Interviewer: Which surface of the target, a VOC family protein from Alphaproteobacteria, does this nanobody cover?

The target sequence is: MRLAHISIKVDDLEAAGEFYENVLGFRDVRSGVNRDHYSRHMTDGNIDLALIKYQEGATSLDSQVGGDGPCIHHVGFEVDDLEKWKAQIEDLGLEIISEPGVIPIKFVAPGGHIAEVAPAHHFDLEPR

The starting binder is: EVQLVESGGGVVQPGGSLRLSCAASGFTLSSTPLYWYRQAAGIERELIASIMSDGIKNYVDSVKGRFTISRDNSENTMYLQMNSLRAEDTGLYYCAADKDSLGYSDDDYGDLYWGQGTLVTVSS

Modelled complex:
């Protein structure tokens, strides 16, 4: 198990991306439209950093995380046995908020923040 | 080889109707989340309607009540019924589907199969 991913909901993708690239030295991995949001995946070589912005009028549960403003949307972990971890999350009584059959499995962690678990090697650290 | 082919676009007057079709080949639509996107000139593609694997439908506010997404598994085809069309609905309409991998859809990267688009022009 390792911390592999941080997703940040932002108001201004261009400004945030310029900061992470030009000031903090992150490099692009891949970008594109993802359902009801645009995502720019960047890396420092250790983690996948996703800058995300939801389209106007988005109605998904994920788009409502953090309210209308920017936030750290969720943190992501790579695990060795996804089904074992899903069972543990369910046994703890935690709310799974991702759709059935979707990876990563996203849930409300103790303390109220959003977390997710994905298979090993799920997050890319090299450009595609 | 997976393909999505849109059809049914055309020129229509304000208040008119069109039905777009998205025919799939190389995979079965029945359990795959499906999407319609719209792209107006000079702006980014926007999601306007979705139908999830469990049949739940979602729409953006600008089309809600006017557009209906549906799936016909016997024809392996998705539809978008567009009623009460407005000038603002003019654009290139794309269908898209999640890639199926081991029974999971990928939420992080938005890896979708895309159609080539069909043009809808709403003008008097």
């Amino acid at each position: 198990m390792r911390l592999a991913h941080i997703s940040i909901k932002v108001d201004d993708l261009e400004a945030a991306g310029e900061f992470y690239e030009n000031v903090l030295g992150f490099r692009d991995v891949r970008s594109g439209v993802n359902r009801d949001h645009y995502s720019r995946h960047m890396t420092d070589g250790n983690i996948d950093l996703a800058l995300i912005k939801y389209q106007e009028g988005a109605t998904s549960l994920d788009s409502q995380v953090g309210g209308d403003g920017p936030c750290i949307h969720h943190v992501g972990f790579e695990v060795d046995d996804l089904e074992k971890w899903k069972a543990q999350i369910e046994d703890l009584g935690l709310e799974i908020i991702s759709e059935p059959g979707v990876i990563p499995i996203k849930f409300v962690a103790p303390g109220g923040h959003i977390a997710e678990v994905a298979p090993a090697h799920h997050f890319d650290l090299e450009p595609r | 080889e997976v393909q999505l082919v849109e059809s049914g676009g055309g020129v229509v007057q304000p208040g008119g109707s069109l039905r777009l079709s998205c025919a799939a080949s190389g995979f079965t639509l029945s359990s795959t989340p499906l999407y319609w996107y719209r792209q107006a000139a000079g702006i980014e593609r926007e999601l306007i309607a979705s139908i999830m694997s469990d049949g739940i439908k979602n729409y953006v506010d600008s089309v809600k009540g006017r557009f209906t997404i549906s799936r016909d598994n016997s024809e392996n085809t998705m539809y978008l019924q567009m009623n009460s069309l407005r000038a603002e609905d003019t654009g290139l309409y794309y269908c898209a589907a999640d890639k199926d991998s081991l029974g999971y859809s990928d939420d992080d990267y938005g890896d979708l199969y895309w159609g080539q688009g069909t043009l809808v022009t709403v003008s008097s």

Designer: A patch of strands and loops mixing charged side chains, histidines and hydrophobic groups. None of these binders has been made or assayed; structures and outcomes alike are predictions. Numbering is sequential along each chain, without an antibody scheme.

Interviewer: Call the best design so far the baseline. Does changing the binder's tyrosine 104 to serine and aspartate 108 to arginine help or hurt?

Designer: It hurts predicted binding, so the baseline stays. In the starting CDR3 loop, Tyr104 hydrogen-bonds to target Glu83 and rests against Gly101 and Ile103, while Asp108 hydrogen-bonds to target His122. The variant has no reliable placement; losing the ring or adding a long positive side chain could be responsible.

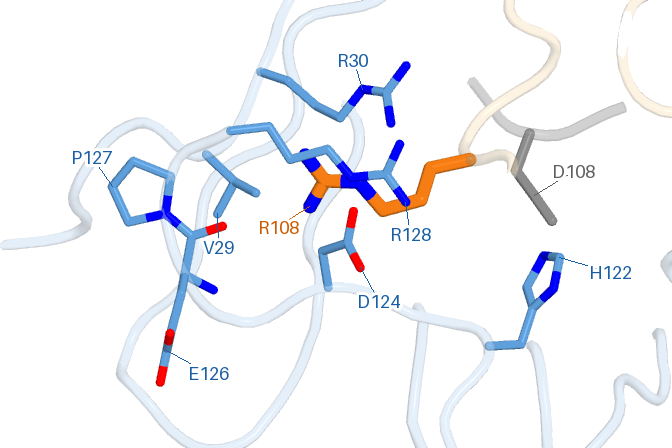
Aspartate 108 to arginine on the baseline pose, with the old side chain gray, the new orange, and target residues including Arg30 and His122 blue. The close-ups each come from a single predicted structure, whose polar contacts are dashed; only those that persist from model to model count as bonds in the text.

Interviewer: Do methionine 52 to lysine and aspartate 107 to tryptophan compromise binding?

Designer: No, predicted binding improves, and both enter the baseline. In CDR2, Lys52 forms a salt bridge with target Glu99, where methionine had no consistent partner. Position 107 trades salt bridges with target Arg35 and Lys106 for packing against residues including His73, Ile97 and Ile114. The binder shifts, and its Asp98 loses a bridge to target Arg35. Either change could supply the gain.

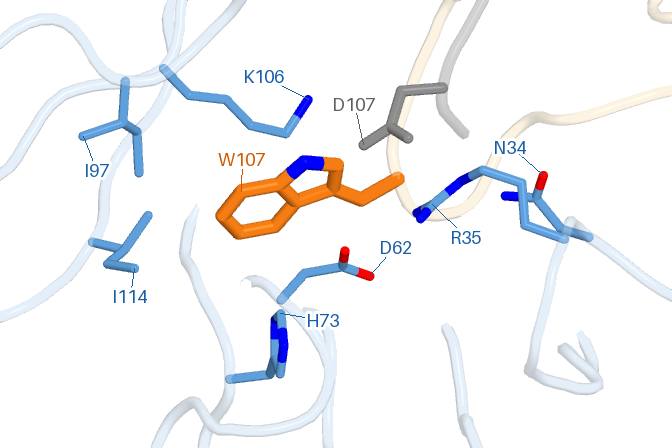
Aspartate 107 to tryptophan, with target Arg35, His73, Ile97 and Lys106.

Interviewer: Does aspartate 108 to threonine make the association less stable?

Designer: Yes, far less stable in the prediction, so it is dropped. Here Asp108 hydrogen-bonds to target His5 and Ser7. Neutral, branched threonine may be unable to replace those bonds, though its position is uncertain.

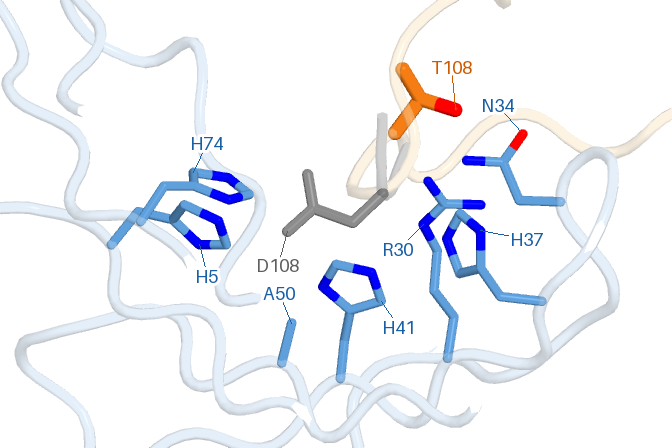
Aspartate 108 to threonine on the baseline pose, near target His5, His41 and Ala50.

Interviewer: How does leucine 112 to methionine alter recognition?

Designer: Predicted recognition is essentially unchanged, and leucine stays. This CDR3 residue only grazes target Val33, and methionine adds just a faint touch on Asn34.

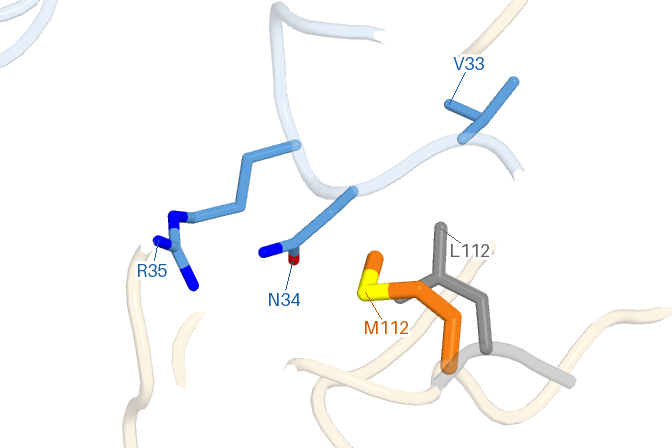
Leucine 112 to methionine, with target Val33, Asn34 and Arg35.

Interviewer: Is a design with tyrosine 35 to glutamine, aspartate 106 to lysine and aspartate 111 to tryptophan worth pursuing?

Designer: No, it is expected to bind far worse. In the baseline, Tyr35 of CDR1 lies against target Arg35, Asp106 against target Pro104, and Asp111 brushes target Arg30. Aromatic rings pair well with arginine, so losing tyrosine may matter, but without a dependable structure the three effects stay entangled.

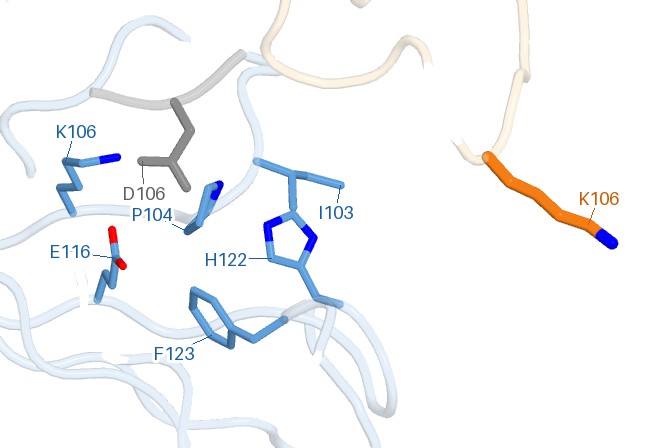
Aspartate 106 to lysine on the baseline pose, near target Pro104, Lys106 and Glu116.

Interviewer: Does tyrosine 104 to lysine help or hurt?

Designer: It hurts computed binding, so tyrosine remains. The variant finds no clear placement. Tyr104 merely skims target Val102 in this baseline, so the contacts don't explain the loss.

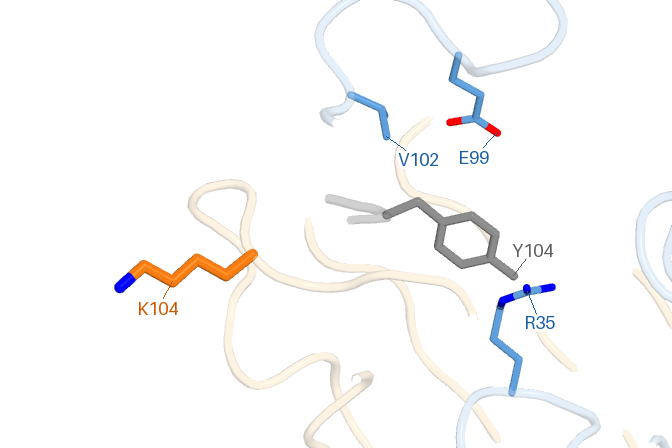
Tyrosine 104 to lysine on the baseline pose, near target Arg35, Glu99 and Val102.

Interviewer: Do aspartate 106 to proline and aspartate 108 to proline compromise binding?

Designer: Yes, severely, as modelled, and neither is kept. The baseline backbone at these positions hydrogen-bonds to target Asn34 and His41, respectively. Proline restricts backbone angles and lacks an amide hydrogen, so it may distort the loop, although no trustworthy pose shows how.

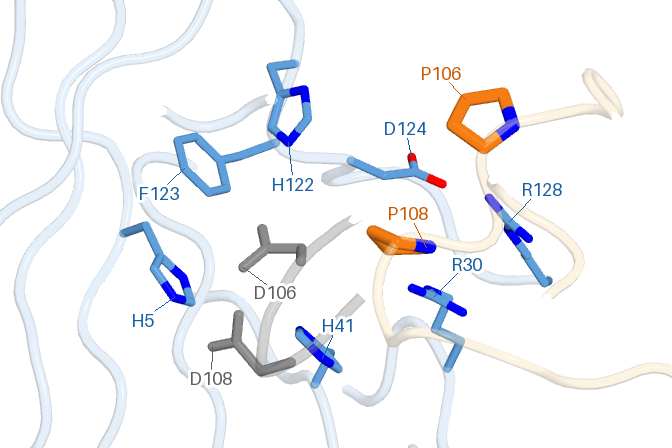
Aspartates 106 and 108 to proline on the baseline pose, near target His5, His41 and His122.

Interviewer: Do lysine 52 to alanine, tryptophan 107 to aspartate and glycine 110 to aspartate destabilise the association?

Designer: Yes, predicted stability falls, and the baseline stands. Alanine cannot bridge to target Glu99, aspartate lacks tryptophan's broad packing surface, and position 110 gains a side chain close to target Arg30, Val33 and Asn34. Any could contribute, and the resulting arrangement is unclear.

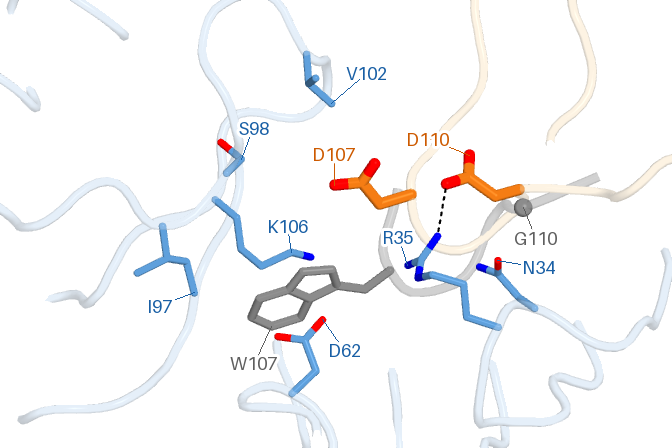
Tryptophan 107 and glycine 110 to aspartate, with target Asn34, Asp62, Ile97 and Lys106.

Interviewer: How do lysine 52 to arginine and tyrosine 59 to arginine alter recognition?

Designer: Modelled recognition worsens, so both CDR2 changes are dropped. Arg52 keeps the salt bridge to target Glu99, and Arg59 lightly meets target Thr59 where tyrosine had no lasting contact. Nothing there accounts for the decline.

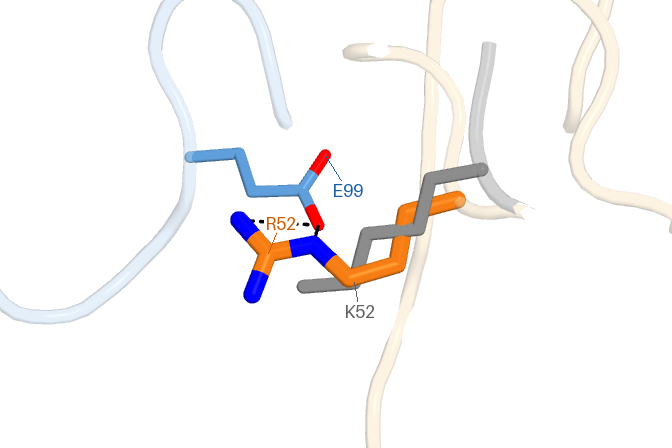
Lysine 52 to arginine, with target Glu99.

Interviewer: Is aspartate 100 to isoleucine, with leucine 102 to glycine and aspartate 108 to threonine, worth pursuing?

Designer: Yes, it is predicted to bind far better and becomes the baseline. The pose moves: position 108 leaves target His5 and Ser7 to hydrogen-bond with His122 and sit against Phe123. Binder Tyr104 regains target Glu83, and Ser105 pairs its backbone with target Gly101, while Trp107 leaves target Asp62. Positions 100 and 102 make no steady contact before or after. Since threonine alone was unfavorable, they may reshape CDR3 to accommodate it.

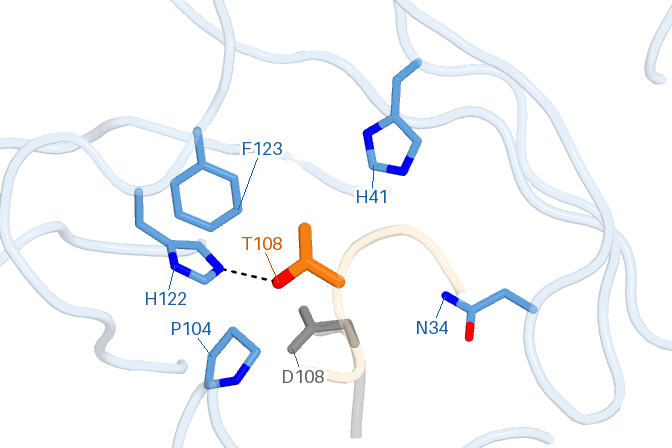
Aspartate 108 to threonine, with the old binder laid onto the new pose, near target His41, His122 and Phe123.

Interviewer: Does aspartate 106 to histidine help or hurt?

Designer: It hurts predicted binding greatly, so aspartate stays. Asp106 now nestles against target Ile103, whereas the variant cannot be placed reliably. Its size or charge may support the loop's shape, but that contact alone explains little.

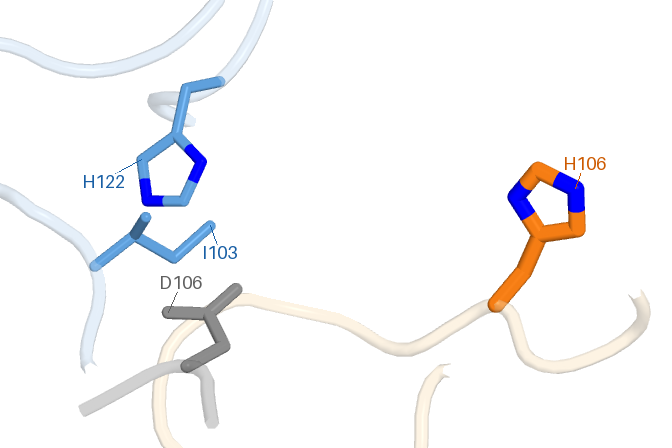
Aspartate 106 to histidine on the baseline pose, near target Ile103 and His122.

Interviewer: On this baseline, does leucine 112 to methionine compromise binding?

Designer: No, it is a predicted improvement and is carried forward. Leucine has no regular partner here, while flexible methionine just reaches target Arg35. So light a touch hardly explains the gain, and the earlier neutral result suggests that context matters.

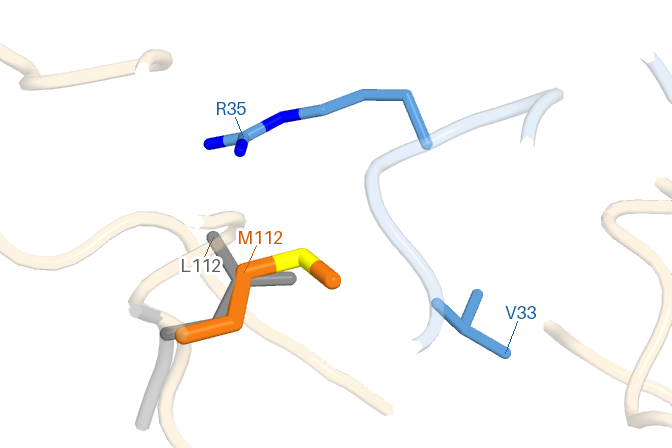
Leucine 112 to methionine, with target Val33 and Arg35.

Interviewer: Does isoleucine 56 to serine make the association less stable?

Designer: No, computed stability is about the same, and isoleucine is retained. Neither residue engages the target consistently from this CDR2 position. Binder Tyr104 loses its packing on target Leu82, at no apparent cost.

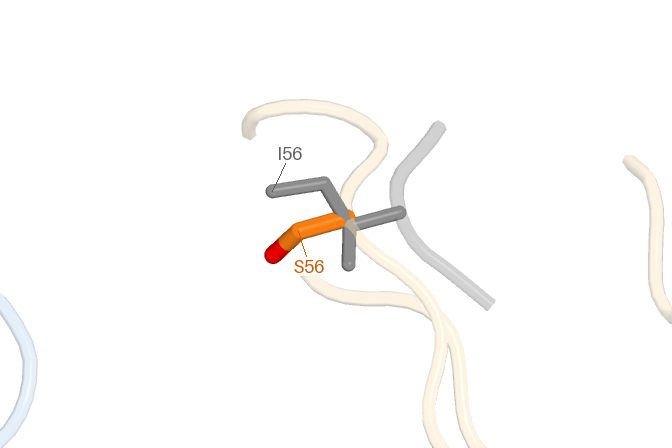
Isoleucine 56 to serine, with no target residue near enough to draw.

Interviewer: How do leucine 29 to isoleucine and tryptophan 107 to aspartate alter recognition?

Designer: Predicted recognition is about unchanged, so the baseline holds. Position 29, in CDR1, stays off the interface. Trp107 leans on target Arg35, Glu99 and Val102; aspartate keeps Val102 and bridges to Lys106, though near the like-charged Asp62. Both retain backbone bonds to target Asn34 and Ile103, which may matter more here than the side chain.

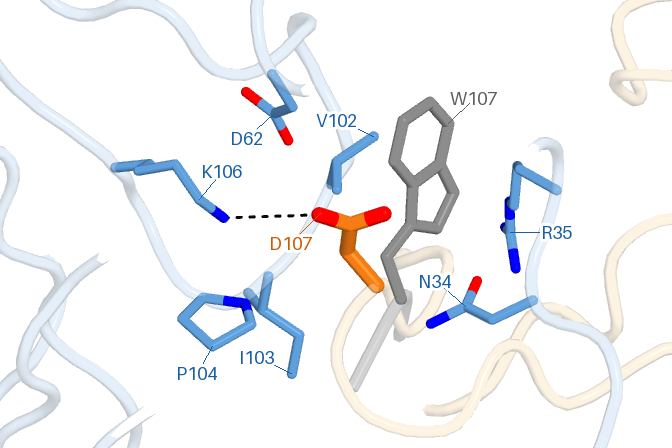
Tryptophan 107 to aspartate, with target Asn34, Asp62, Ile103 and Lys106.

Interviewer: Is lysine 52 to tyrosine, with aspartate 106 to threonine, worth pursuing?

Designer: No, expected binding is far worse. Tyrosine cannot supply lysine's charge to target Glu99, and branched threonine may disturb the loop beside target Ile103. No credible pose emerges, and neither change can be singled out.

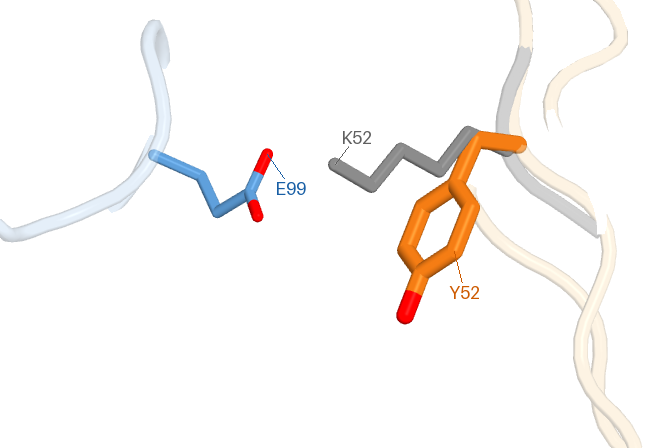
Lysine 52 to tyrosine on the baseline pose, near target Glu99.

Interviewer: Which design comes out best overall?

Designer: The one carrying Lys52, Ile100, Gly102, Trp107, Thr108 and Met112. It is predicted to bind far better than the start, with a confidently modelled interface.

Its sequence is: EVQLVESGGGVVQPGGSLRLSCAASGFTLSSTPLYWYRQAAGIERELIASIKSDGIKNYVDSVKGRFTISRDNSENTMYLQMNSLRAEDTGLYYCAADKISGGYSDWTYGDMYWGQGTLVTVSS

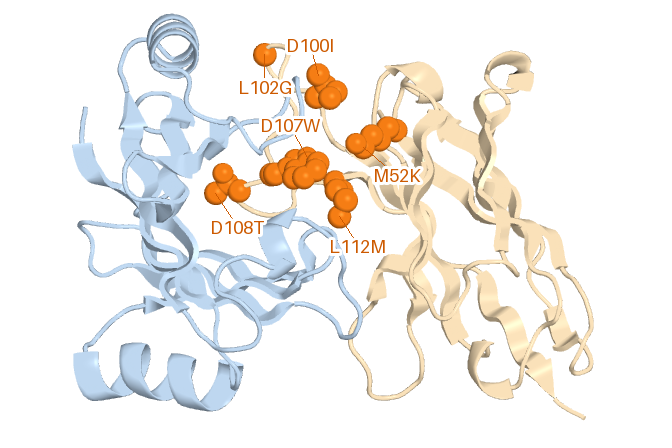
The final complex, target pale blue and binder pale orange, with side chains that differ from the start as orange spheres.

Interviewer: What does this target want from a binder?

Designer: The predictions favor a CDR3 whose backbone at 105, 107 and 108 hydrogen-bonds along target Gly101, Ile103, Asn34 and His41. They favor tyrosine at 104 for target Glu83, lysine at 52 for target Glu99, aspartate at 106 and, in this pose, methionine at 112. Threonine suits 108 when accompanied by Ile100 and Gly102, while 107 appears to accept tryptophan or aspartate. Binder Tyr35, Tyr37, Leu47 and Asp98 surround target Arg35 with packing and opposite charge, and Tyr109 and Asp111 do likewise for target Arg30. The predictions disfavor paired prolines at 106 and 108, and every design replacing Lys52, Tyr104 or Asp106, though only the latter two are ever replaced alone.